The target was a cyclic nucleotide-binding domain-containing protein from Alphaproteobacteria.

Target sequence: MSAAFERRTFAPGELIFKEGDPGDSLYVVESGRVRIWRGDVEHPTVIGRVETSGIFGEMAIFDRKPRMAHASAEMESVLMRMPASVLREGLYGADPLLRQLVQLLIDNIRTMARRLDELEAKLGGE

Starting minibinder: HPRRPTKAEFVRLYEFAAAIEQRKLDRFQRRIRRVARRHGAGSPQVRELRRAERRFKRLMRASYRYYLRVLAGY

Modelled complex:
Amino acid sequence: MSAAFERRTFAPGELIFKEGDPGDSLYVVESGRVRIWRGDVEHPTVIGRVETSGIFGEMAIFDRKPRMAHASAEMESVLMRMPASVLREGLYGADPLLRQLVQLLIDNIRTMARRLDELEAKLGGE
Amino acid sequence: HPRRPTKAEFVRLYEFAAAIEQRKLDRFQRRIRRVARRHGAGSPQVRELRRAERRFKRLMRASYRYYLRVLAGY
């Protein structure tokens, strides 16, 4: 499984993924800073930034939908990449305790994301 | 079919998933602070958000306890 936690280095300005790409991996920022943005290069809408220990691309775990935004390095950045399939394969693994842990983690993430969305809609998306 | 991960792989898998949980909680806590500034720390809106925060923390503690059980089998 060492290939599942592959370290990747990105230069300043380098695109990590673009809106519309297959959502097949998650990333953890080991160093540097990543910008999450939408729109075109000349008129970007910055949605957020991800710094050391931050995670992005996690929706790939849940819904396999295309990326909903671009991700690019704002400075030299070292990222740990994990294919989302690694977590999903743990769900179907033979070890019942491991399978139950993976399912619990996925359920927790889904519950938290769903509740956050519900409360944001109720409060007007502040 | 997939092989069982090594202890090191299993630990990294959990740490990665737990980091995702923590990021969701951090985002939620930032939301709570924004709502508290707008509506007041004792407002119904903040109280509802604090209840959700407590639930998320309970879920995260439950997954950590289960992780320790699996880890003990390595």

All structures and binding effects described here were predicted by computation rather than measured.

## Mutant 1: Phe56Gln

Phe56, on the binder's second helix, became a polar glutamine. Its contacts were unknown, since the starting design could not be placed reliably on the target. The mutant scored below the start, which remained the baseline. Its placement was also uncertain, so no contact could explain the decline.

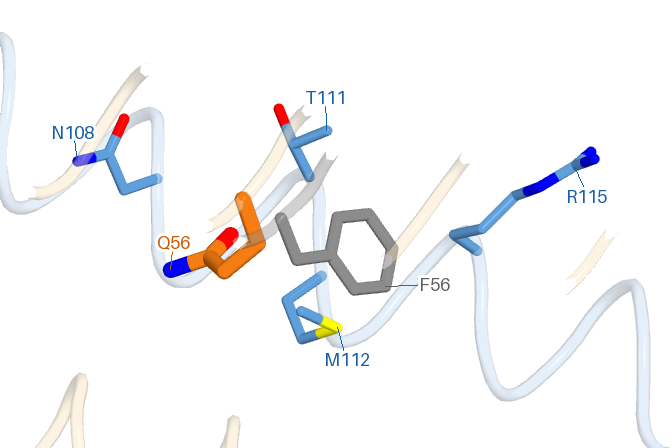
Phe56Gln, with the old side chain in gray, the new one in orange and target Asn108, Thr111, Met112 and Arg115 in blue. In every panel, a dashed line is a polar contact in that particular model; the discussion ignores those that don't recur across predictions.

## Mutant 2: Arg23Leu

On the binder's first helix, leucine replaced Arg23, whose contacts were likewise undefined. This mutant outperformed the start in silico and became the baseline. The complex now had a credible arrangement, with Leu23 against target Glu30 and Ser53. A compact nonpolar side chain probably fitted there better than a long, charged one.

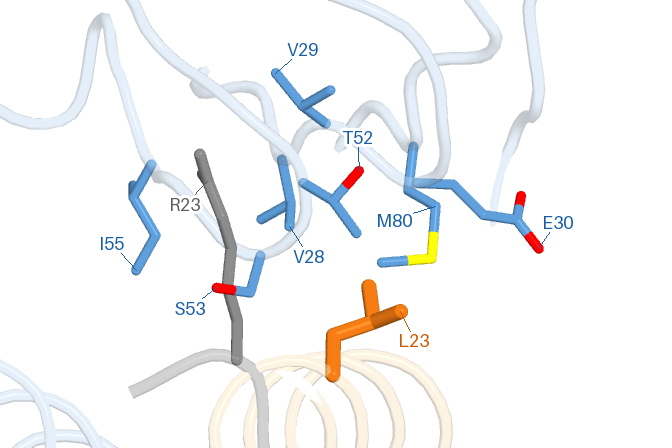
Arg23Leu with target Val28, Glu30, Ser53 and Ile55.

## Mutant 3: Glu21Asp

Glu21, a first-helix residue hydrogen-bonded to target Asn108, was shortened to aspartate. The result scored far below the baseline, and the binder lost its defined placement. With the charge unchanged, the likely cause was shorter reach, perhaps compounded by aspartate's poorer tendency to form helices.

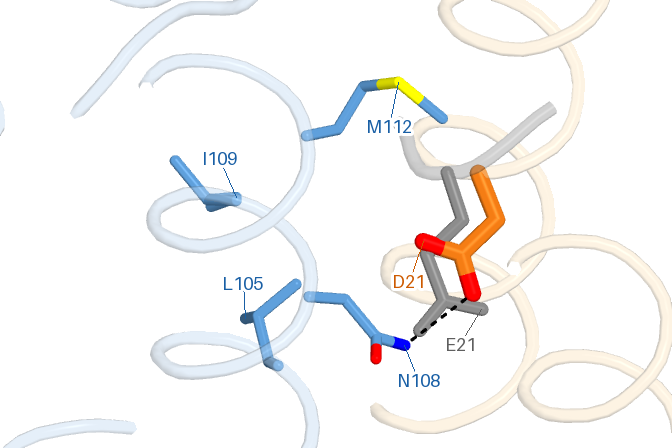
Glu21Asp with target Leu105, Asn108, Ile109 and Met112.

## Mutant 4: Ile20Ser

Binder Ile20, which rested on target Val28 and Ile109, was changed to serine. The mutant underperformed in silico. No reliable binding mode remained, suggesting that a small hydroxyl side chain could not cover this hydrophobic patch.

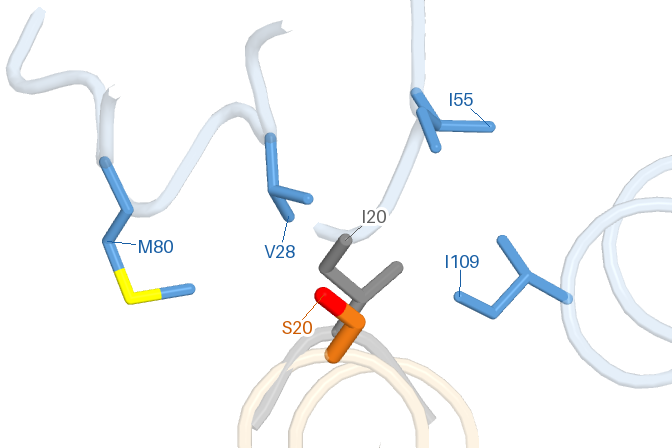
Ile20Ser with target Val28, Ile55, Met80 and Ile109.

## Mutant 5: Arg31Leu

Farther along the first helix, leucine replaced Arg31, which lay against target Leu116 and formed a salt bridge with Glu120. The mutant scored far above the baseline and took its place. Leu31 met target Leu119 and Glu120, while binder Arg27 and Arg34 took over the pairing with Glu120. Binder Lys24 gained a hydrogen bond to target Ser53, though binder Leu13 left target Val102. The benefit plausibly came from adding nonpolar packing while neighbors satisfied the target's charge.

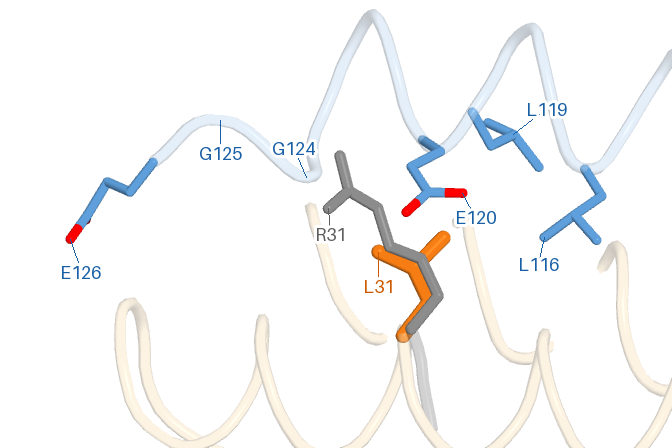
Arg31Leu with target Leu116, Leu119 and Glu120.

## Mutant 6: Leu23Gln

Binder Leu23, seated on target Glu30 and Ser53, became glutamine. This version scored below the baseline. Gln23 only grazed target Gly54 and Ile55. Binder Ile20 and Lys24 picked up target Glu58, but contacts with target Ala4, Met80 and Gly93 disappeared, as though the polar side chain had let the binder shift.

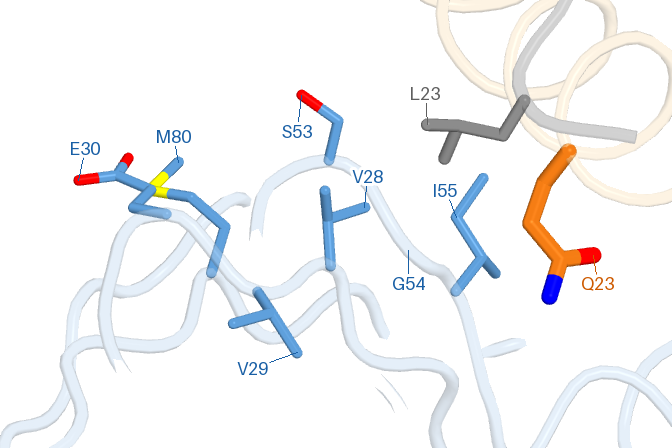
Leu23Gln with target Glu30, Ser53, Gly54 and Ile55.

## Mutant 7: Glu15Ile

Isoleucine replaced Glu15, a first-helix residue that just brushed target Ala4 and Phe5. The mutant scored about level with the baseline and was not kept. Ile15 packed more closely on both residues, but extra nonpolar contact there apparently added little.

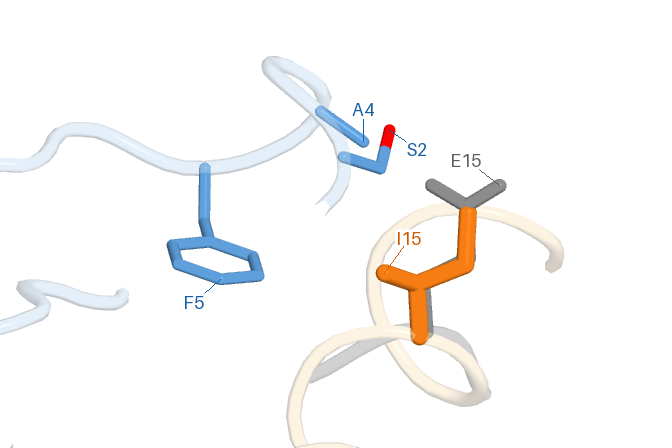
Glu15Ile with target Ser2, Ala4 and Phe5.

## Mutant 8: Ala52Gln

Ala52, on the second helix and scarcely reaching target Arg115 and Leu119, was lengthened to glutamine. The prediction hardly moved, so alanine stayed. Gln52 lay against both residues and hydrogen-bonded to Arg115, but binder Glu48 lost its packing on target Leu119, possibly offsetting the gain.

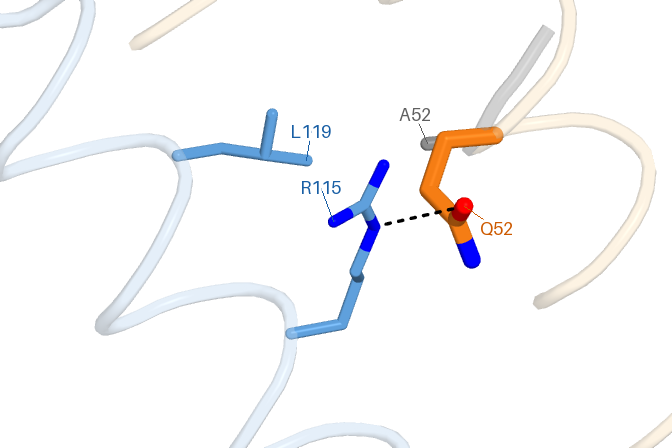
Ala52Gln with target Arg115 and Leu119.

## Mutant 9: Glu48Leu

Binder Glu48, which touched target Leu119 and paired with Lys122, was exchanged for leucine. The mutant roughly matched the baseline without replacing it. Leu48 kept the packing and gave up the salt bridge, which therefore seemed dispensable.

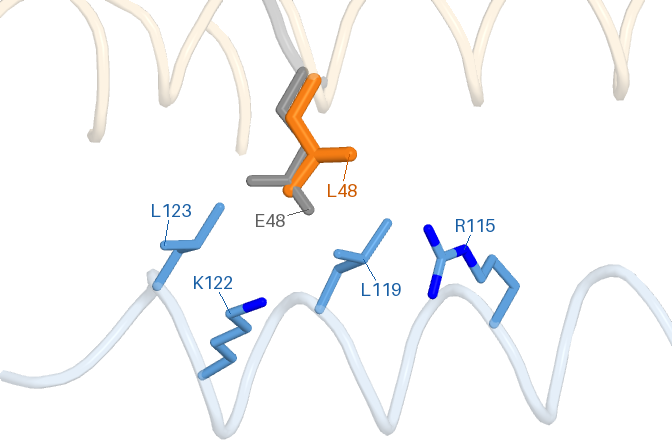
Glu48Leu with target Arg115, Leu119, Lys122 and Leu123.

## Mutant 10: Ala19Ile

In the first helix, Ala19 sat against target Phe5 and Met80 and was enlarged to isoleucine. Performance in silico was essentially unchanged, and the baseline stood. Ile19 retained only Met80. Binder Leu13 and Arg34 gained target Met82 and Glu126, respectively, while binder Phe16 lost target Leu26, so the bulk appeared merely to redistribute contacts.

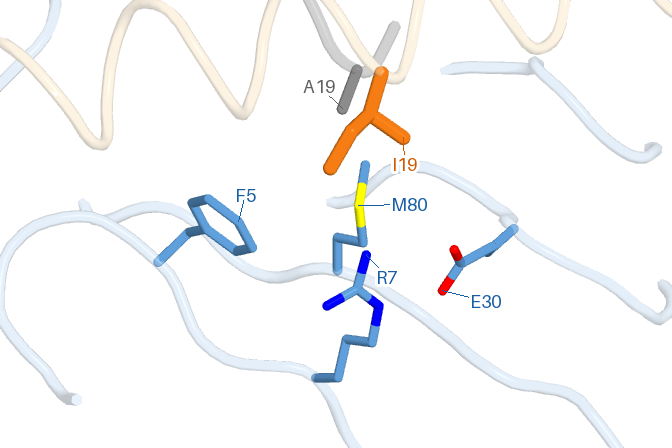
Ala19Ile with target Phe5, Arg7, Glu30 and Met80.

## Mutant 11: Arg38Gly

Glycine replaced Arg38, which formed a salt bridge from late in the first helix to target Glu126. The mutant scored on a par with the baseline and was set aside. Gly38 made no lasting contact, implying that this ion pair with a target loop contributed little.

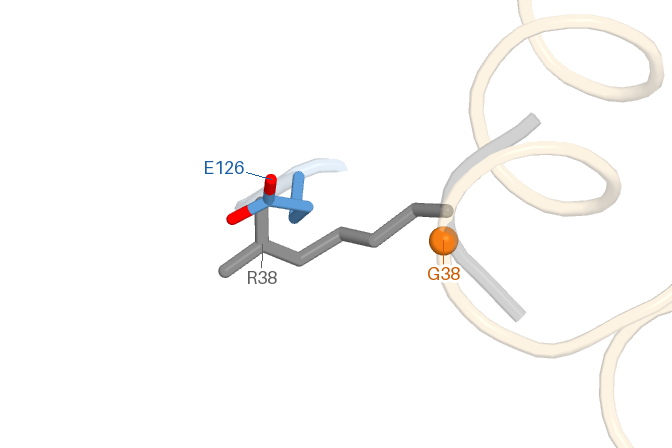
Arg38Gly with target Glu126.

## Mutant 12: Ala17Gly

Binder Ala17, whose methyl group rested on target Leu105, was reduced to glycine. There was no appreciable change in silico, and alanine was retained. Gly17 only skimmed target Leu105 and Ile109. Binder Leu13 regained target Val102 as binder Val70 lost target Leu101, shifts that may have balanced out.

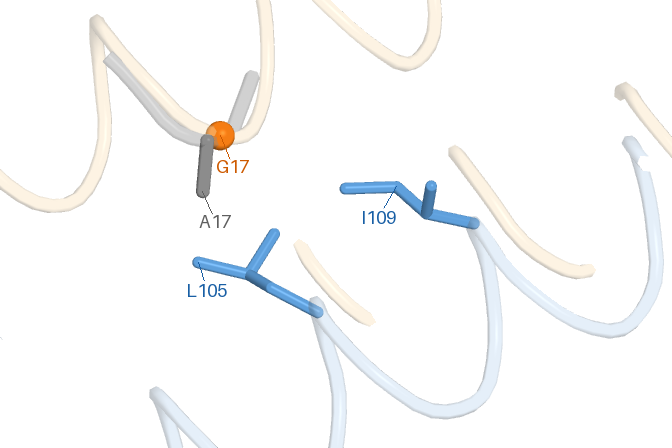
Ala17Gly with target Leu105 and Ile109.

## Mutant 13: Leu23Trp

Tryptophan was substituted for binder Leu23, the partner of target Glu30 and Ser53. It underperformed the baseline in silico. Trp23 found no consistent partner, and binder Arg12, Phe16 and Ala19 lost target Ala4, Val28 and Met80, respectively. Taken with arginine and glutamine, this suggested that the site needed moderate size as well as nonpolar character.

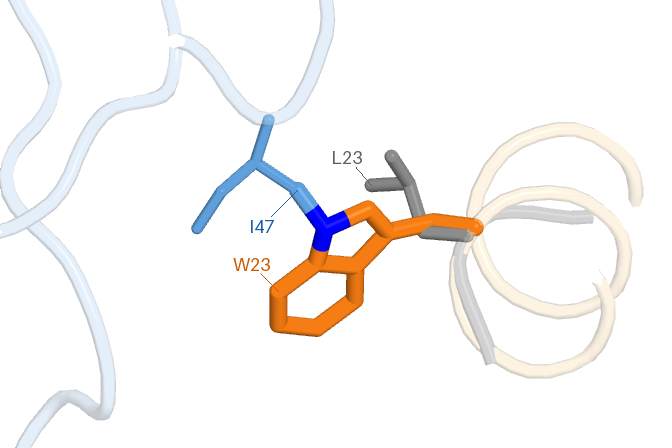
Leu23Trp with target Ile47, the old binder superimposed on the new pose.

## Mutant 14: Leu49Lys

Leu49, lying on target Leu119 and Leu123 from the second helix, became lysine. The mutant scored much like the baseline and was not adopted. Lys49 held Leu119, presumably through its aliphatic stem, but lost Leu123. Binder Arg34, Gln45 and Met60 also shed interactions, so the contacts did not explain the tolerance.

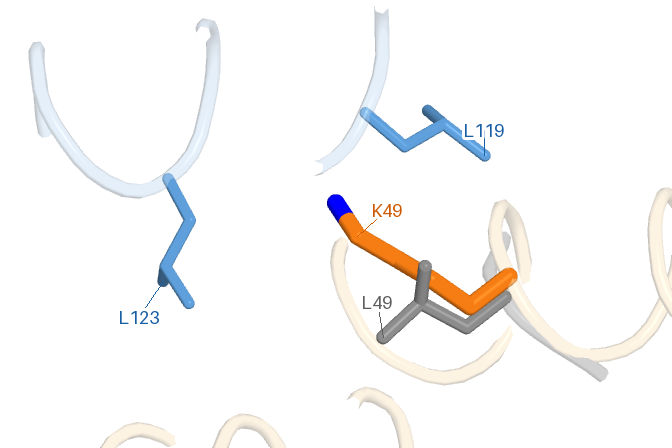
Leu49Lys with target Leu119 and Leu123.

## Mutant 15: Leu59Met

Methionine replaced second-helix Leu59, which touched target Thr111 and made a backbone hydrogen bond with Asn108. The two designs scored about alike, leaving leucine in place. Met59 preserved both interactions, as might be expected of a conservative substitution. Added packing on Asn108 and a hydrogen bond from binder Arg38 to the backbone of target Gly124 brought no evident benefit.

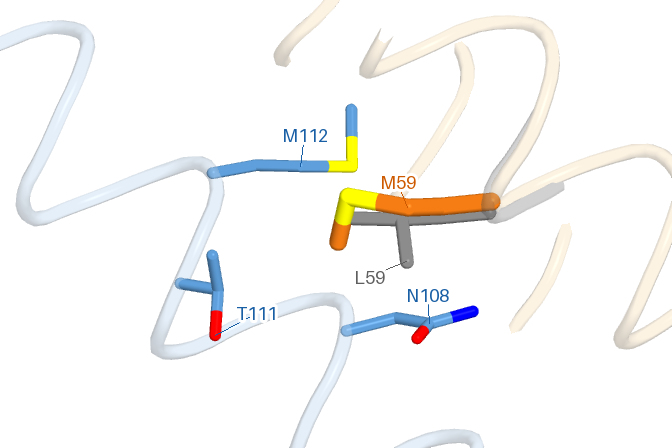
Leu59Met with target Asn108, Thr111 and Met112.

## Mutant 16: Arg12Ser

Early in the first helix, Arg12 leaned on target Ala4 and was changed to serine. This mutant scored above the baseline and was carried forward. Ser12 kept that contact and hydrogen-bonded to the backbone of target Ala4 and Phe5. Its short hydroxyl side chain probably suited the loop's available main chain.

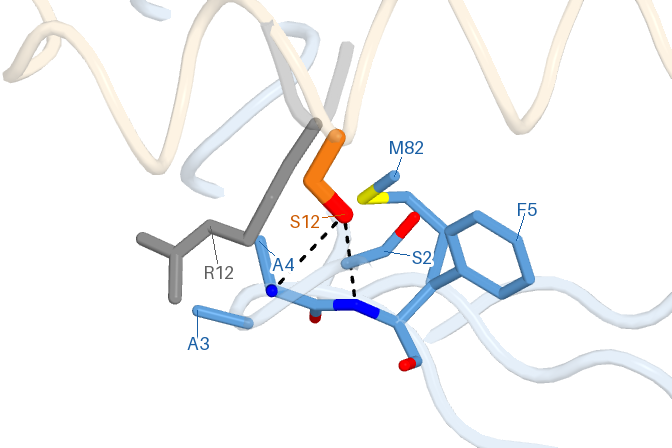
Arg12Ser with target Ala3, Ala4, Phe5 and Met82.

## Mutant 17: Tyr66Ala

Second-helix Tyr66, which contacted target Leu97, Leu101 and Leu104 and hydrogen-bonded to Gln100, was cut back to alanine. The mutant outperformed the baseline in silico and was kept. Ala66 made only glancing contact with target Leu101 and Leu104. Binder Leu59 gained packing on target Asn108, while the hydrogen bonds from binder Ser12 to target Ala4 and from binder Glu21 to target Asn108 disappeared. The ring may have crowded the interface, but the contacts alone did not account for the improvement.

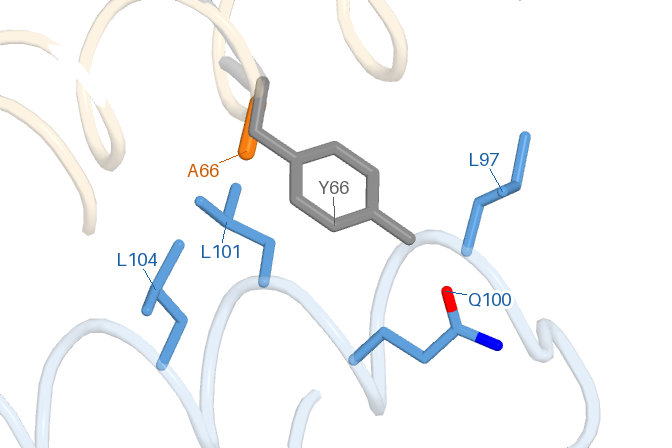
Tyr66Ala with target Leu97, Gln100, Leu101 and Leu104.

## The resulting design and what the predictions favored

The best design combined Arg12Ser, Arg23Leu, Arg31Leu and Tyr66Ala. It scored far above the start and had a confidently modelled interface.

Final sequence: HPRRPTKAEFVSLYEFAAAIEQLKLDRFQRLIRRVARRHGAGSPQVRELRRAERRFKRLMRASYRAYLRVLAGY

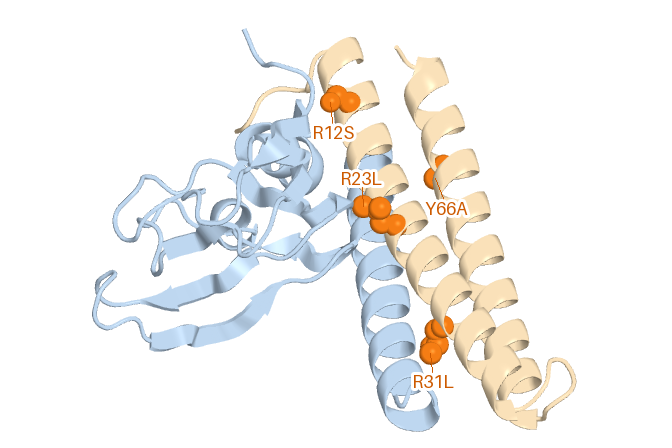
The final complex, with the target in pale blue, the binder in pale orange and the substituted side chains as orange spheres.

The predictions favored a largely nonpolar binder face. Binder Phe16 and Ile20 covered the target's strands around Val28, while binder Phe10, Leu13, Tyr14, Tyr67 and Val70 met the helical surface around target Leu101 and Leu105. Binder Phe28, Leu31 and Phe56 continued the packing from target Met112 to Leu119. Of these, the substitutions supported sizeable hydrophobic side chains at 20, 31 and 56; the other roles rested on the model alone.

Elsewhere on the binder, the predictions preferred leucine at 23, serine at 12 beside the target's backbone, and alanine over tyrosine at 66, with Arg27 and Arg34 placed to pair with target Glu120. Glutamate was strongly preferred to aspartate at 21, although it ended up against target Met112 and its earlier hydrogen bond seemed unnecessary.

The choices to avoid, by these predictions, were serine at 20, aspartate at 21, glutamine at 56, arginine at 12 or 31, and charged, polar or oversized residues at 23. Extra contacts at 15, 52 and 59 offered no clear predicted gain, and the salt bridges at 38 and 48 could each be lost at little apparent cost.